Researcher: This site mixes exposed hydrophobic side chains with arginine, lysine and glutamate, so a binder has to cover greasy surface while accommodating charge. The target is the C-terminal domain of the flagellar motor switch protein FliG from a Halobacteriovoraceae bacterium.

Target sequence: MSNESNQNNIFINGRQQIIEMLQYMEEGEKQKLLNNIKLRNASMAKELSEQSFSFKNLFSLSRKSLERIFSKVNPAIIGLALYPLDPKLQRKALMSLDRGLAEEAFHIMKQNLSHKKQETQRAQEKIVQIAIQLSKQNHVSL

Starting 76-residue minibinder: SVVEELAEALEELKEDNEDDDEAIDKVIEEIKKRYGGLSADEIKEKIKKDPKMKKLMADASPSLFQNLDVILKLAQ

Folding the sequences together gives this model.
């Protein structure tokens, strides 16, 4: 095993530590770090933003980015995903939808979904996956 | 109260450079003045009959005005 293989393993471990750090960072600090990385390696910054992206990060995106992501998601999935959130985040998400879609998502969200935790979690994961795919297609910036 | 929740929604929009903060502040002032103590249904009906208030809200925040019914239902 060459020294180059050991250096590659250390770099891979360092990347994983950066991803974990980004997941726990306050959003403003996360964006500063990603912007600094972007100056040196734009492809790496984009991959790190995608690999550290979680559902809560949706609510730090611009209104236009959030609208673009939600336009690709079935409103029933949106309603399921919003159910466990506090009302301020629910309001922010619904304000980013066209009126008819917001009404559909609202009706799903207001159902008693307390027994459907797996479905609400899966809906959130699906929206995260859609956001990441749109980033890979250069339709949004995460 | 419903008015306070609507005012909070408007205050949150001021964090976004896409809206006119002065126009939002004027809407907040007017809704507190005119709609204090009213239910969501009462506020909805009053706005429906007030074209000046509709224009003021729509100019300040198209996204809030587009979804006003849902936002009021959330606040009640």
């Amino acid at each position: 095993m060459s020294n180059e293989s050991n250096q590659n393993n250390i770099f891979i471990n360092g990347r994983q530590q950066i991803i974990e750090m980004l997941q726990y960072m306050e959003e403003g600090e996360k964006q500063k770090l990603l912007n600094n990385i972007k100056l040196r390696n734009a492809s790496m910054a984009k991959e790190l933003s995608e690999q550290s992206f979680s559902f809560k990060n949706l609510f730090s995106l611009s209104r236009k980015s959030l609208e673009r992501i939600f336009s690709k998601v079935n409103p029933a999935i949106i309603g399921l995903a919003l159910y466990p959130l506090d009302p301020k985040l629910q309001r922010k998400a619904l304000m980013s939808l066209d009126r008819g879609l917001a009404e559909e998502a609202f009706h799903i969200m207001k159902q008693n979904l307390s027994h459907k935790k797996q479905e609400t979690q899966r809906a959130q994961e699906k929206i995260v996956q859609i956001a990441i795919q749109l980033s890979k297609q250069n339709h949004v910036s995460l | 109260s419903v008015v306070e929740e609507l005012a909070e929604a408007l205050e949150e929009l001021k964090e976004d450079n896409e809206d006119d903060d002065e126009a939002i502040d004027k809407v907040i002032e007017e809704i507190k003045k005119r709609y204090g103590g009213l239910s969501a249904d009462e506020i909805k009906e009053k706005i429906k009959k007030d074209p000046k208030m509709k224009k003021l809200m729509a100019d300040a925040s198209p996204s809030l005005f587009q979804n006003l019914d849902v936002i009021l239902k959330l606040a009640q």

Modeller: All structures and outcomes here are predicted, not measured. The binder meets the target mainly through helices 1 and 5. Each step alters the parent, the best design so far.

Researcher: Take serine 63 to tryptophan and asparagine 67 to phenylalanine, both in helix 5. Ser63 grazes the target's Arg63 and Met95, while Asn67 hydrogen-bonds to the backbone of its Leu94 and Leu97. Would that make a better binder?

Modeller: Probably not; it looks far worse, with no reliable predicted placement. Phenylalanine cannot make those hydrogen bonds, though tryptophan's bulk could also matter.

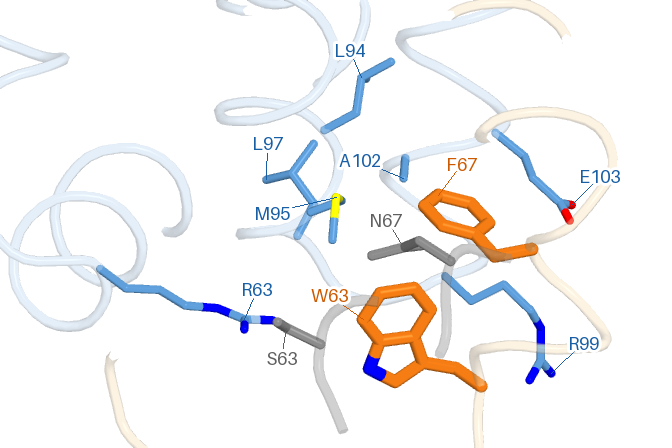
Asparagine 67 to phenylalanine and serine 63 to tryptophan near target Arg63, Leu94, Met95 and Leu97, with old side chains gray, new ones orange and target residues blue. Dashes in these pictures mark polar contacts in a single prediction; the text counts only contacts that most of the models share.

Researcher: What happens with asparagine 67 to histidine, at that same backbone contact, plus aspartate 21 to glutamate in helix 2, where the aspartate has no lasting target contact?

Modeller: Predicted binding improves, and this becomes the parent. His67 keeps both backbone hydrogen bonds and adds packing on the target's Met95. Binder Asp19 loses its salt bridge to target Arg63, and binder Gln66 its contacts with target Leu97 and Asp98. Glu21 stays off the interface, so histidine's polar ring is the likelier contributor, though it is not isolated.

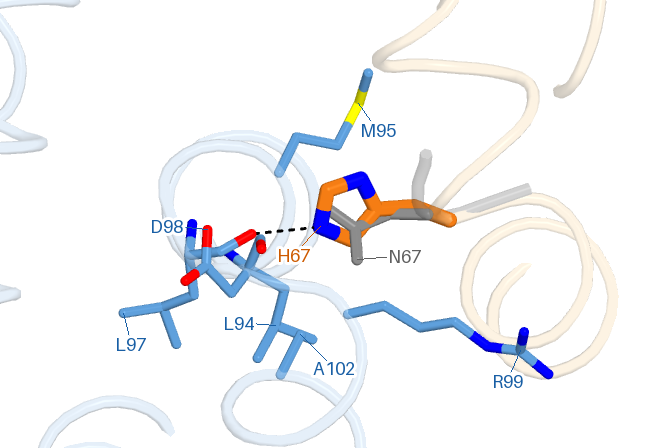
Asparagine 67 to histidine beside target Leu94, Met95 and Leu97.

Researcher: Is aspartate 16 to threonine with leucine 74 to tyrosine an improvement? Asp16, in helix 1, salt-bridges to the target's Arg63; Leu74, in helix 5, rests on its Arg91 and Phe106.

Modeller: No, it is predicted to be a large setback, with no dependable pose. Threonine gives up the charge, and tyrosine may crowd the leucine's space.

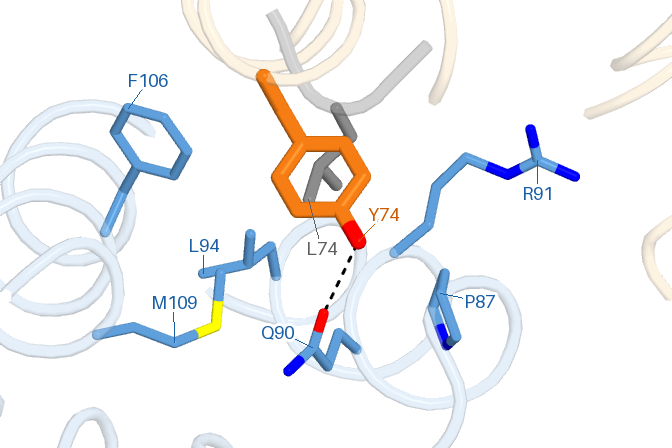
Leucine 74 to tyrosine near target Arg91, Leu94 and Phe106.

Researcher: Do glutamate 18 to glutamine and valine 70 to phenylalanine tighten binding? Glu18 sits in a loop without a steady partner; Val70, in helix 5, touches the target's Leu94, Glu103 and Phe106.

Modeller: No, binding is predicted to be looser. Gln18 still has no partner. Phe70 lies against target Arg99, Ala102, Glu103 and Phe106 but leaves Leu94. Binder Gln66 gains a backbone hydrogen bond, and Asp69 a salt bridge, to target Arg99, evidently without compensating. The ring may be too large to settle against Leu94.

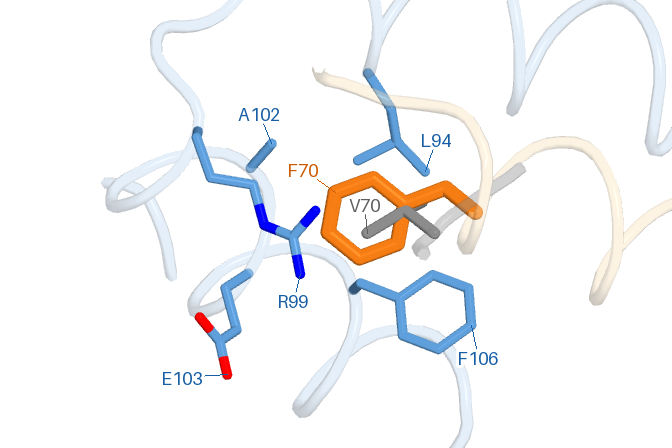
Valine 70 to phenylalanine among target Leu94, Arg99, Ala102, Glu103 and Phe106.

Researcher: Would glutamate 8 to tyrosine with histidine 67 to tryptophan help? Glu8, in helix 1, pairs with the target's Lys88, and His67 holds its Leu94 and Leu97 backbone.

Modeller: Probably not; the prediction is much worse and the docking uncertain. Tyrosine cannot form the salt bridge, and tryptophan's larger ring may not fit where histidine bonds.

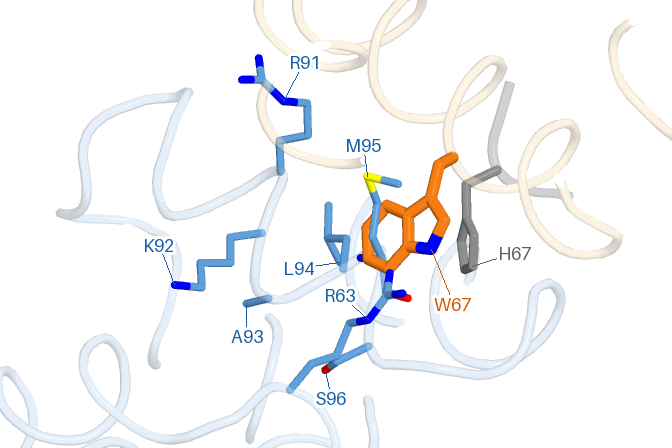
Histidine 67 to tryptophan, overlaid on the parent's pose, near target Arg91, Leu94 and Met95.

Researcher: What follows from histidine 67 to leucine and leucine 74 to histidine? The old residues contact the target's backbone and Met95, and its Arg91 and Phe106, respectively.

Modeller: Predicted binding gets far weaker, and no clear pose emerges. The swap removes a hydrogen-bonding side chain from one spot and makes a hydrophobic contact polar at the other; either could be costly.

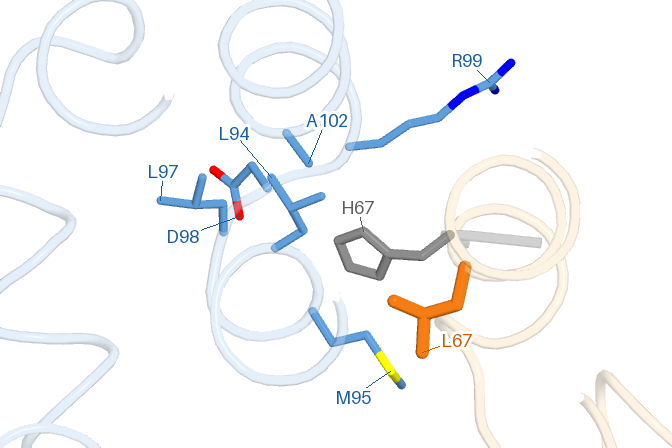
Histidine 67 to leucine, overlaid on the parent's pose, beside target Leu94, Met95 and Leu97.

Researcher: Does glutamate 5 to threonine with histidine 67 to glutamine improve on the parent? Glu5, in helix 1, salt-bridges to the target's Arg91, and His67 bonds to its backbone.

Modeller: No, it falls far behind in the predictions, without a trustworthy placement. Glutamine can donate hydrogen bonds, but its reach and flexibility may not suit this spot. Losing Glu5's charge is another possible cause.

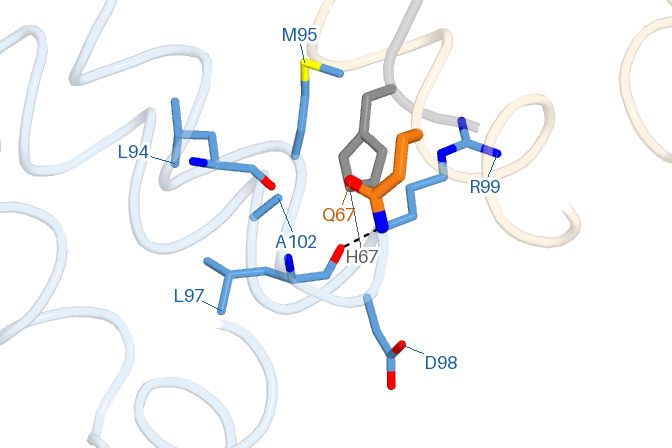
Histidine 67 to glutamine near target Leu94, Met95 and Leu97.

Researcher: Is binding tighter with aspartate 16 to arginine and lysine 73 to alanine? Asp16 pairs with the target's Arg63, and Lys73, in helix 5, leans on its Phe106.

Modeller: No, it is expected to be less tight. Arg16 still touches target Arg63, but now puts positive charge beside positive charge. Ala73 keeps contact with Phe106 through a smaller side chain. Repulsion is a plausible cause, perhaps with thinner packing.

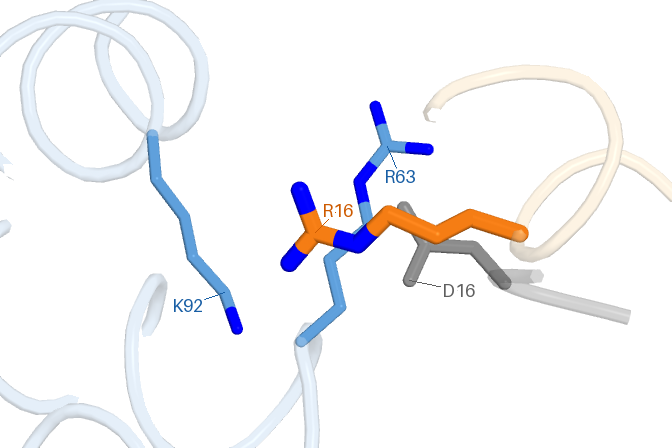
Aspartate 16 to arginine near target Arg63 and Lys92.

Researcher: Would serine 63 to proline with leucine 74 to isoleucine be better? Ser63 only brushes the target's Arg63 and Met95, while Leu74 sits against its Arg91 and Phe106.

Modeller: Probably not; it looks much worse, with no convincing modelled complex. Proline may disturb helix 5. Isoleucine preserves hydrophobic character but changes the branching, and this pair cannot separate the effects.

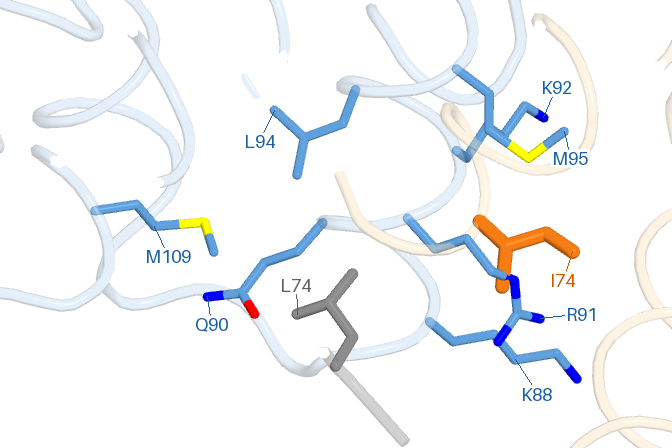
Leucine 74 to isoleucine, overlaid on the parent's pose, near target Gln90, Arg91 and Leu94.

Researcher: What do methionine 53 to isoleucine and glutamine 66 to histidine do? Met53, in helix 4, has no persistent target contact; Gln66, in helix 5, touches the target's Arg99.

Modeller: Predicted binding weakens greatly, and the pose becomes unreliable. The contacts do not explain so large a change.

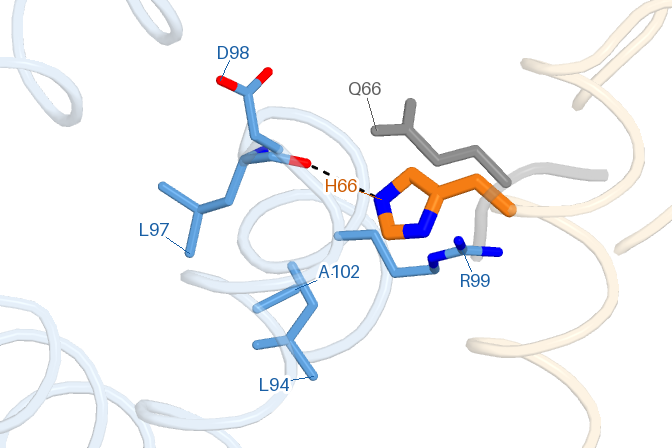
Glutamine 66 to histidine near target Leu97, Asp98 and Arg99.

Researcher: Is histidine 67 to asparagine with lysine 73 to alanine an advance? His67 contacts the target's backbone and Met95, and Lys73 its Phe106.

Modeller: No, it is a large predicted decline, with no settled placement. Asn67 is compatible with a pose in the starting design, as is Ala73 alongside Arg16. Perhaps reducing the packing on target Met95 and Phe106 together is too much.

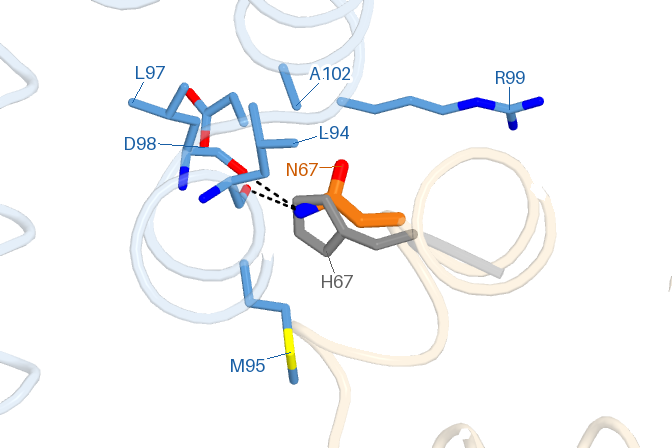
Histidine 67 to asparagine beside target Leu94, Met95 and Leu97.

Researcher: Do glutamate 12 to alanine and leucine 74 to arginine strengthen binding? Glu12, in helix 1, salt-bridges to the target's Arg91, which Leu74 also touches along with Phe106.

Modeller: No, computed binding is far weaker and the docking unresolved. The pair removes an acid from beside target Arg91 and introduces a positive charge nearby, both plausibly unfavorable.

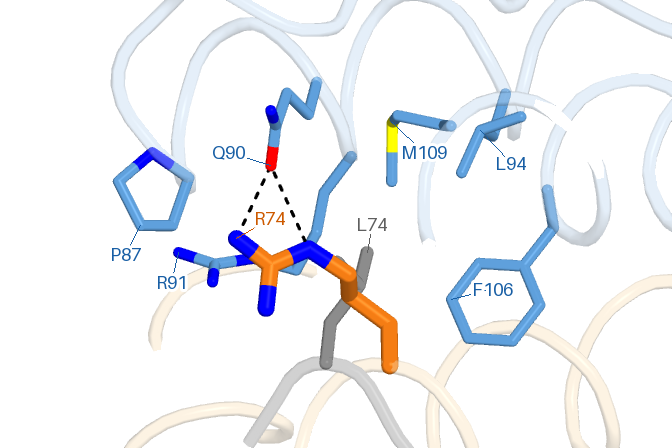
Leucine 74 to arginine near target Gln90, Arg91 and Phe106.

Researcher: Would glutamate 5 to tryptophan with alanine 9 to tyrosine help? Both sit in helix 1 against the target's Arg91, Glu5 through a salt bridge and Ala9 through packing.

Modeller: Probably not; it looks far worse, lacking a credible predicted pose. Aromatic rings can stack on arginine, but here they cost a salt bridge and may crowd a close approach.

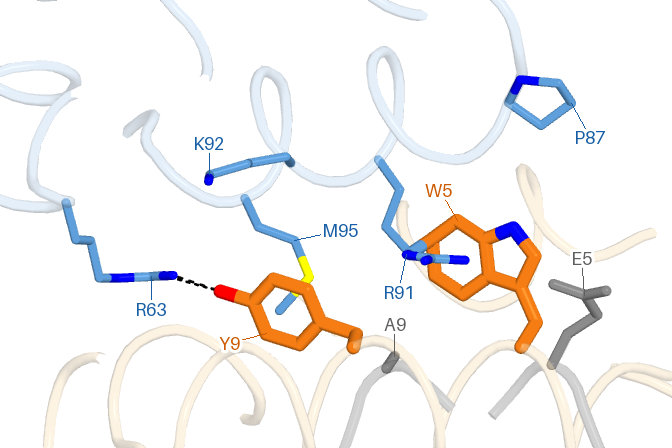
Alanine 9 to tyrosine and glutamate 5 to tryptophan near target Pro87, Arg91 and Lys92.

Researcher: What happens with serine 63 to tryptophan and valine 70 to threonine? Ser63 skims the target's Arg63 and Met95; Val70 contacts its Leu94, Glu103 and Phe106.

Modeller: Predicted binding drops sharply, with no well-defined pose. Threonine puts a hydroxyl into a largely hydrophobic contact. Trp63 is also suspect, since both variants carrying it fare badly, but it never appears alone.

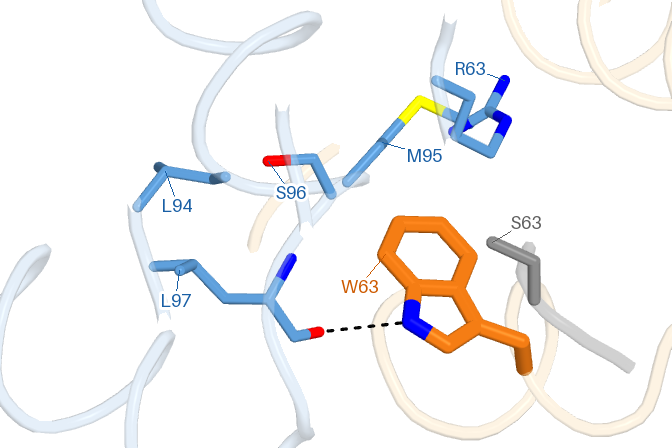
Serine 63 to tryptophan near target Arg63, Met95 and Ser96.

Researcher: Is alanine 9 to lysine with leucine 74 to isoleucine an improvement? Both old residues touch the target's Arg91, and Leu74 also its Phe106.

Modeller: No, it is predicted to be on par, so the parent stays. The pose shifts: Lys9 has no steady contact, while Ile74 reaches target Pro87, Gln90, Arg91 and Phe106. Binder Glu5 and Glu8 lose their salt bridges, but Glu18 contacts target Ser62 and the Arg63 backbone, and Asp19 pairs with Arg63. These changes may offset each other. Since isoleucine is tolerated here, proline is the stronger suspect in their earlier pairing.

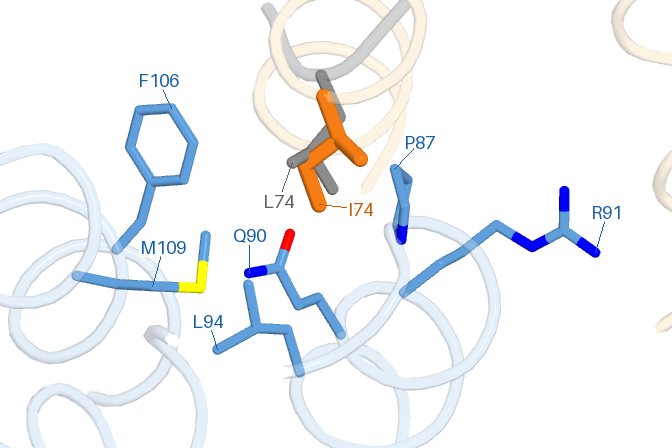
Leucine 74 to isoleucine near target Pro87, Gln90, Arg91 and Phe106.

Researcher: Do valine 70 to isoleucine and lysine 73 to arginine give tighter binding? Val70 touches the target's Leu94, Glu103 and Phe106, and Lys73 lies on Phe106.

Modeller: Yes, it is predicted to be tighter, and this becomes the parent. Ile70 keeps valine's contacts and adds target Ala102, without abandoning Leu94 as phenylalanine does. Arg73 stays on Phe106 and gains a salt bridge to target Glu103. Better filling and charge pairing could both contribute.

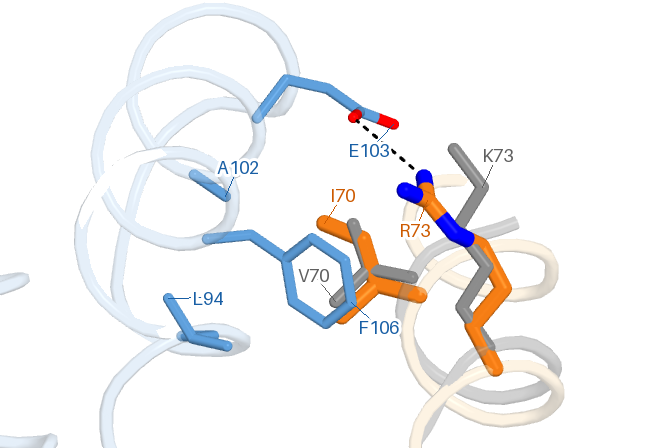
Valine 70 to isoleucine and lysine 73 to arginine against target Leu94, Ala102, Glu103 and Phe106.

Researcher: Would aspartate 20 to glutamate with leucine 64 to phenylalanine be better? Asp20 is a loop residue without a steady partner, and Leu64, in helix 5, now only grazes the target's Met95.

Modeller: Probably, yes, and both are carried forward. Glu20 remains off the interface, Phe64 just brushes target Met95, and binder Gln66 loses its contact with target Arg99. These contacts do not account for the predicted gain.

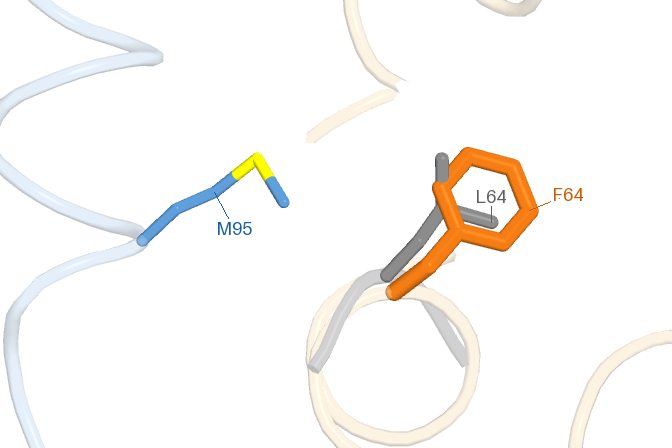
Leucine 64 to phenylalanine near target Met95.

Researcher: Which design comes out best overall?

Modeller: That one, which is predicted to be far better than the start and has a confidently modelled interface. It carries Glu20, Glu21, Phe64, His67, Ile70 and Arg73.

Final sequence: SVVEELAEALEELKEDNEDEEEAIDKVIEEIKKRYGGLSADEIKEKIKKDPKMKKLMADASPSFFQHLDIILRLAQ

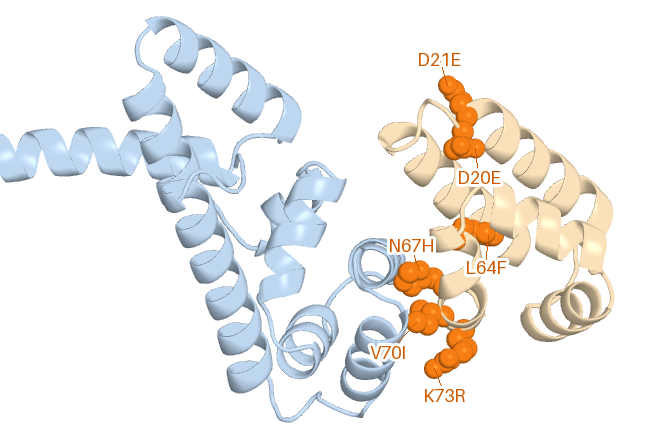
The final complex, with the target pale blue, the binder pale orange and side chains that differ from the start as orange spheres.

Researcher: So what does this target want from a binder?

Modeller: On helix 5, the predictions favor histidine at 67, bonding to the target's Leu94 and Leu97 backbone while covering Met95. They favor medium-sized aliphatic residues around it: Ile70 against target Leu94, Ala102 and Phe106, Ile71 against Arg91 and Met95, and Leu74 against Arg91 and Phe106. Binder Arg73 supplies both packing on Phe106 and a partner for Glu103.

On helix 1, the favored design keeps acids facing the target's positive charges, with Glu5 and Glu12 at Arg91, Glu8 at Lys88 and Asp16 near Arg63. Small Ala9 sits against target Arg91, and Leu13 against Met95.

Substitutions come in pairs, so individual effects remain inferences. Still, the predictions disfavor replacing His67, putting tryptophan or proline at 63, placing aromatic or polar side chains at 70 or 74, and bringing positive charge up against the target's Arg63 or Arg91.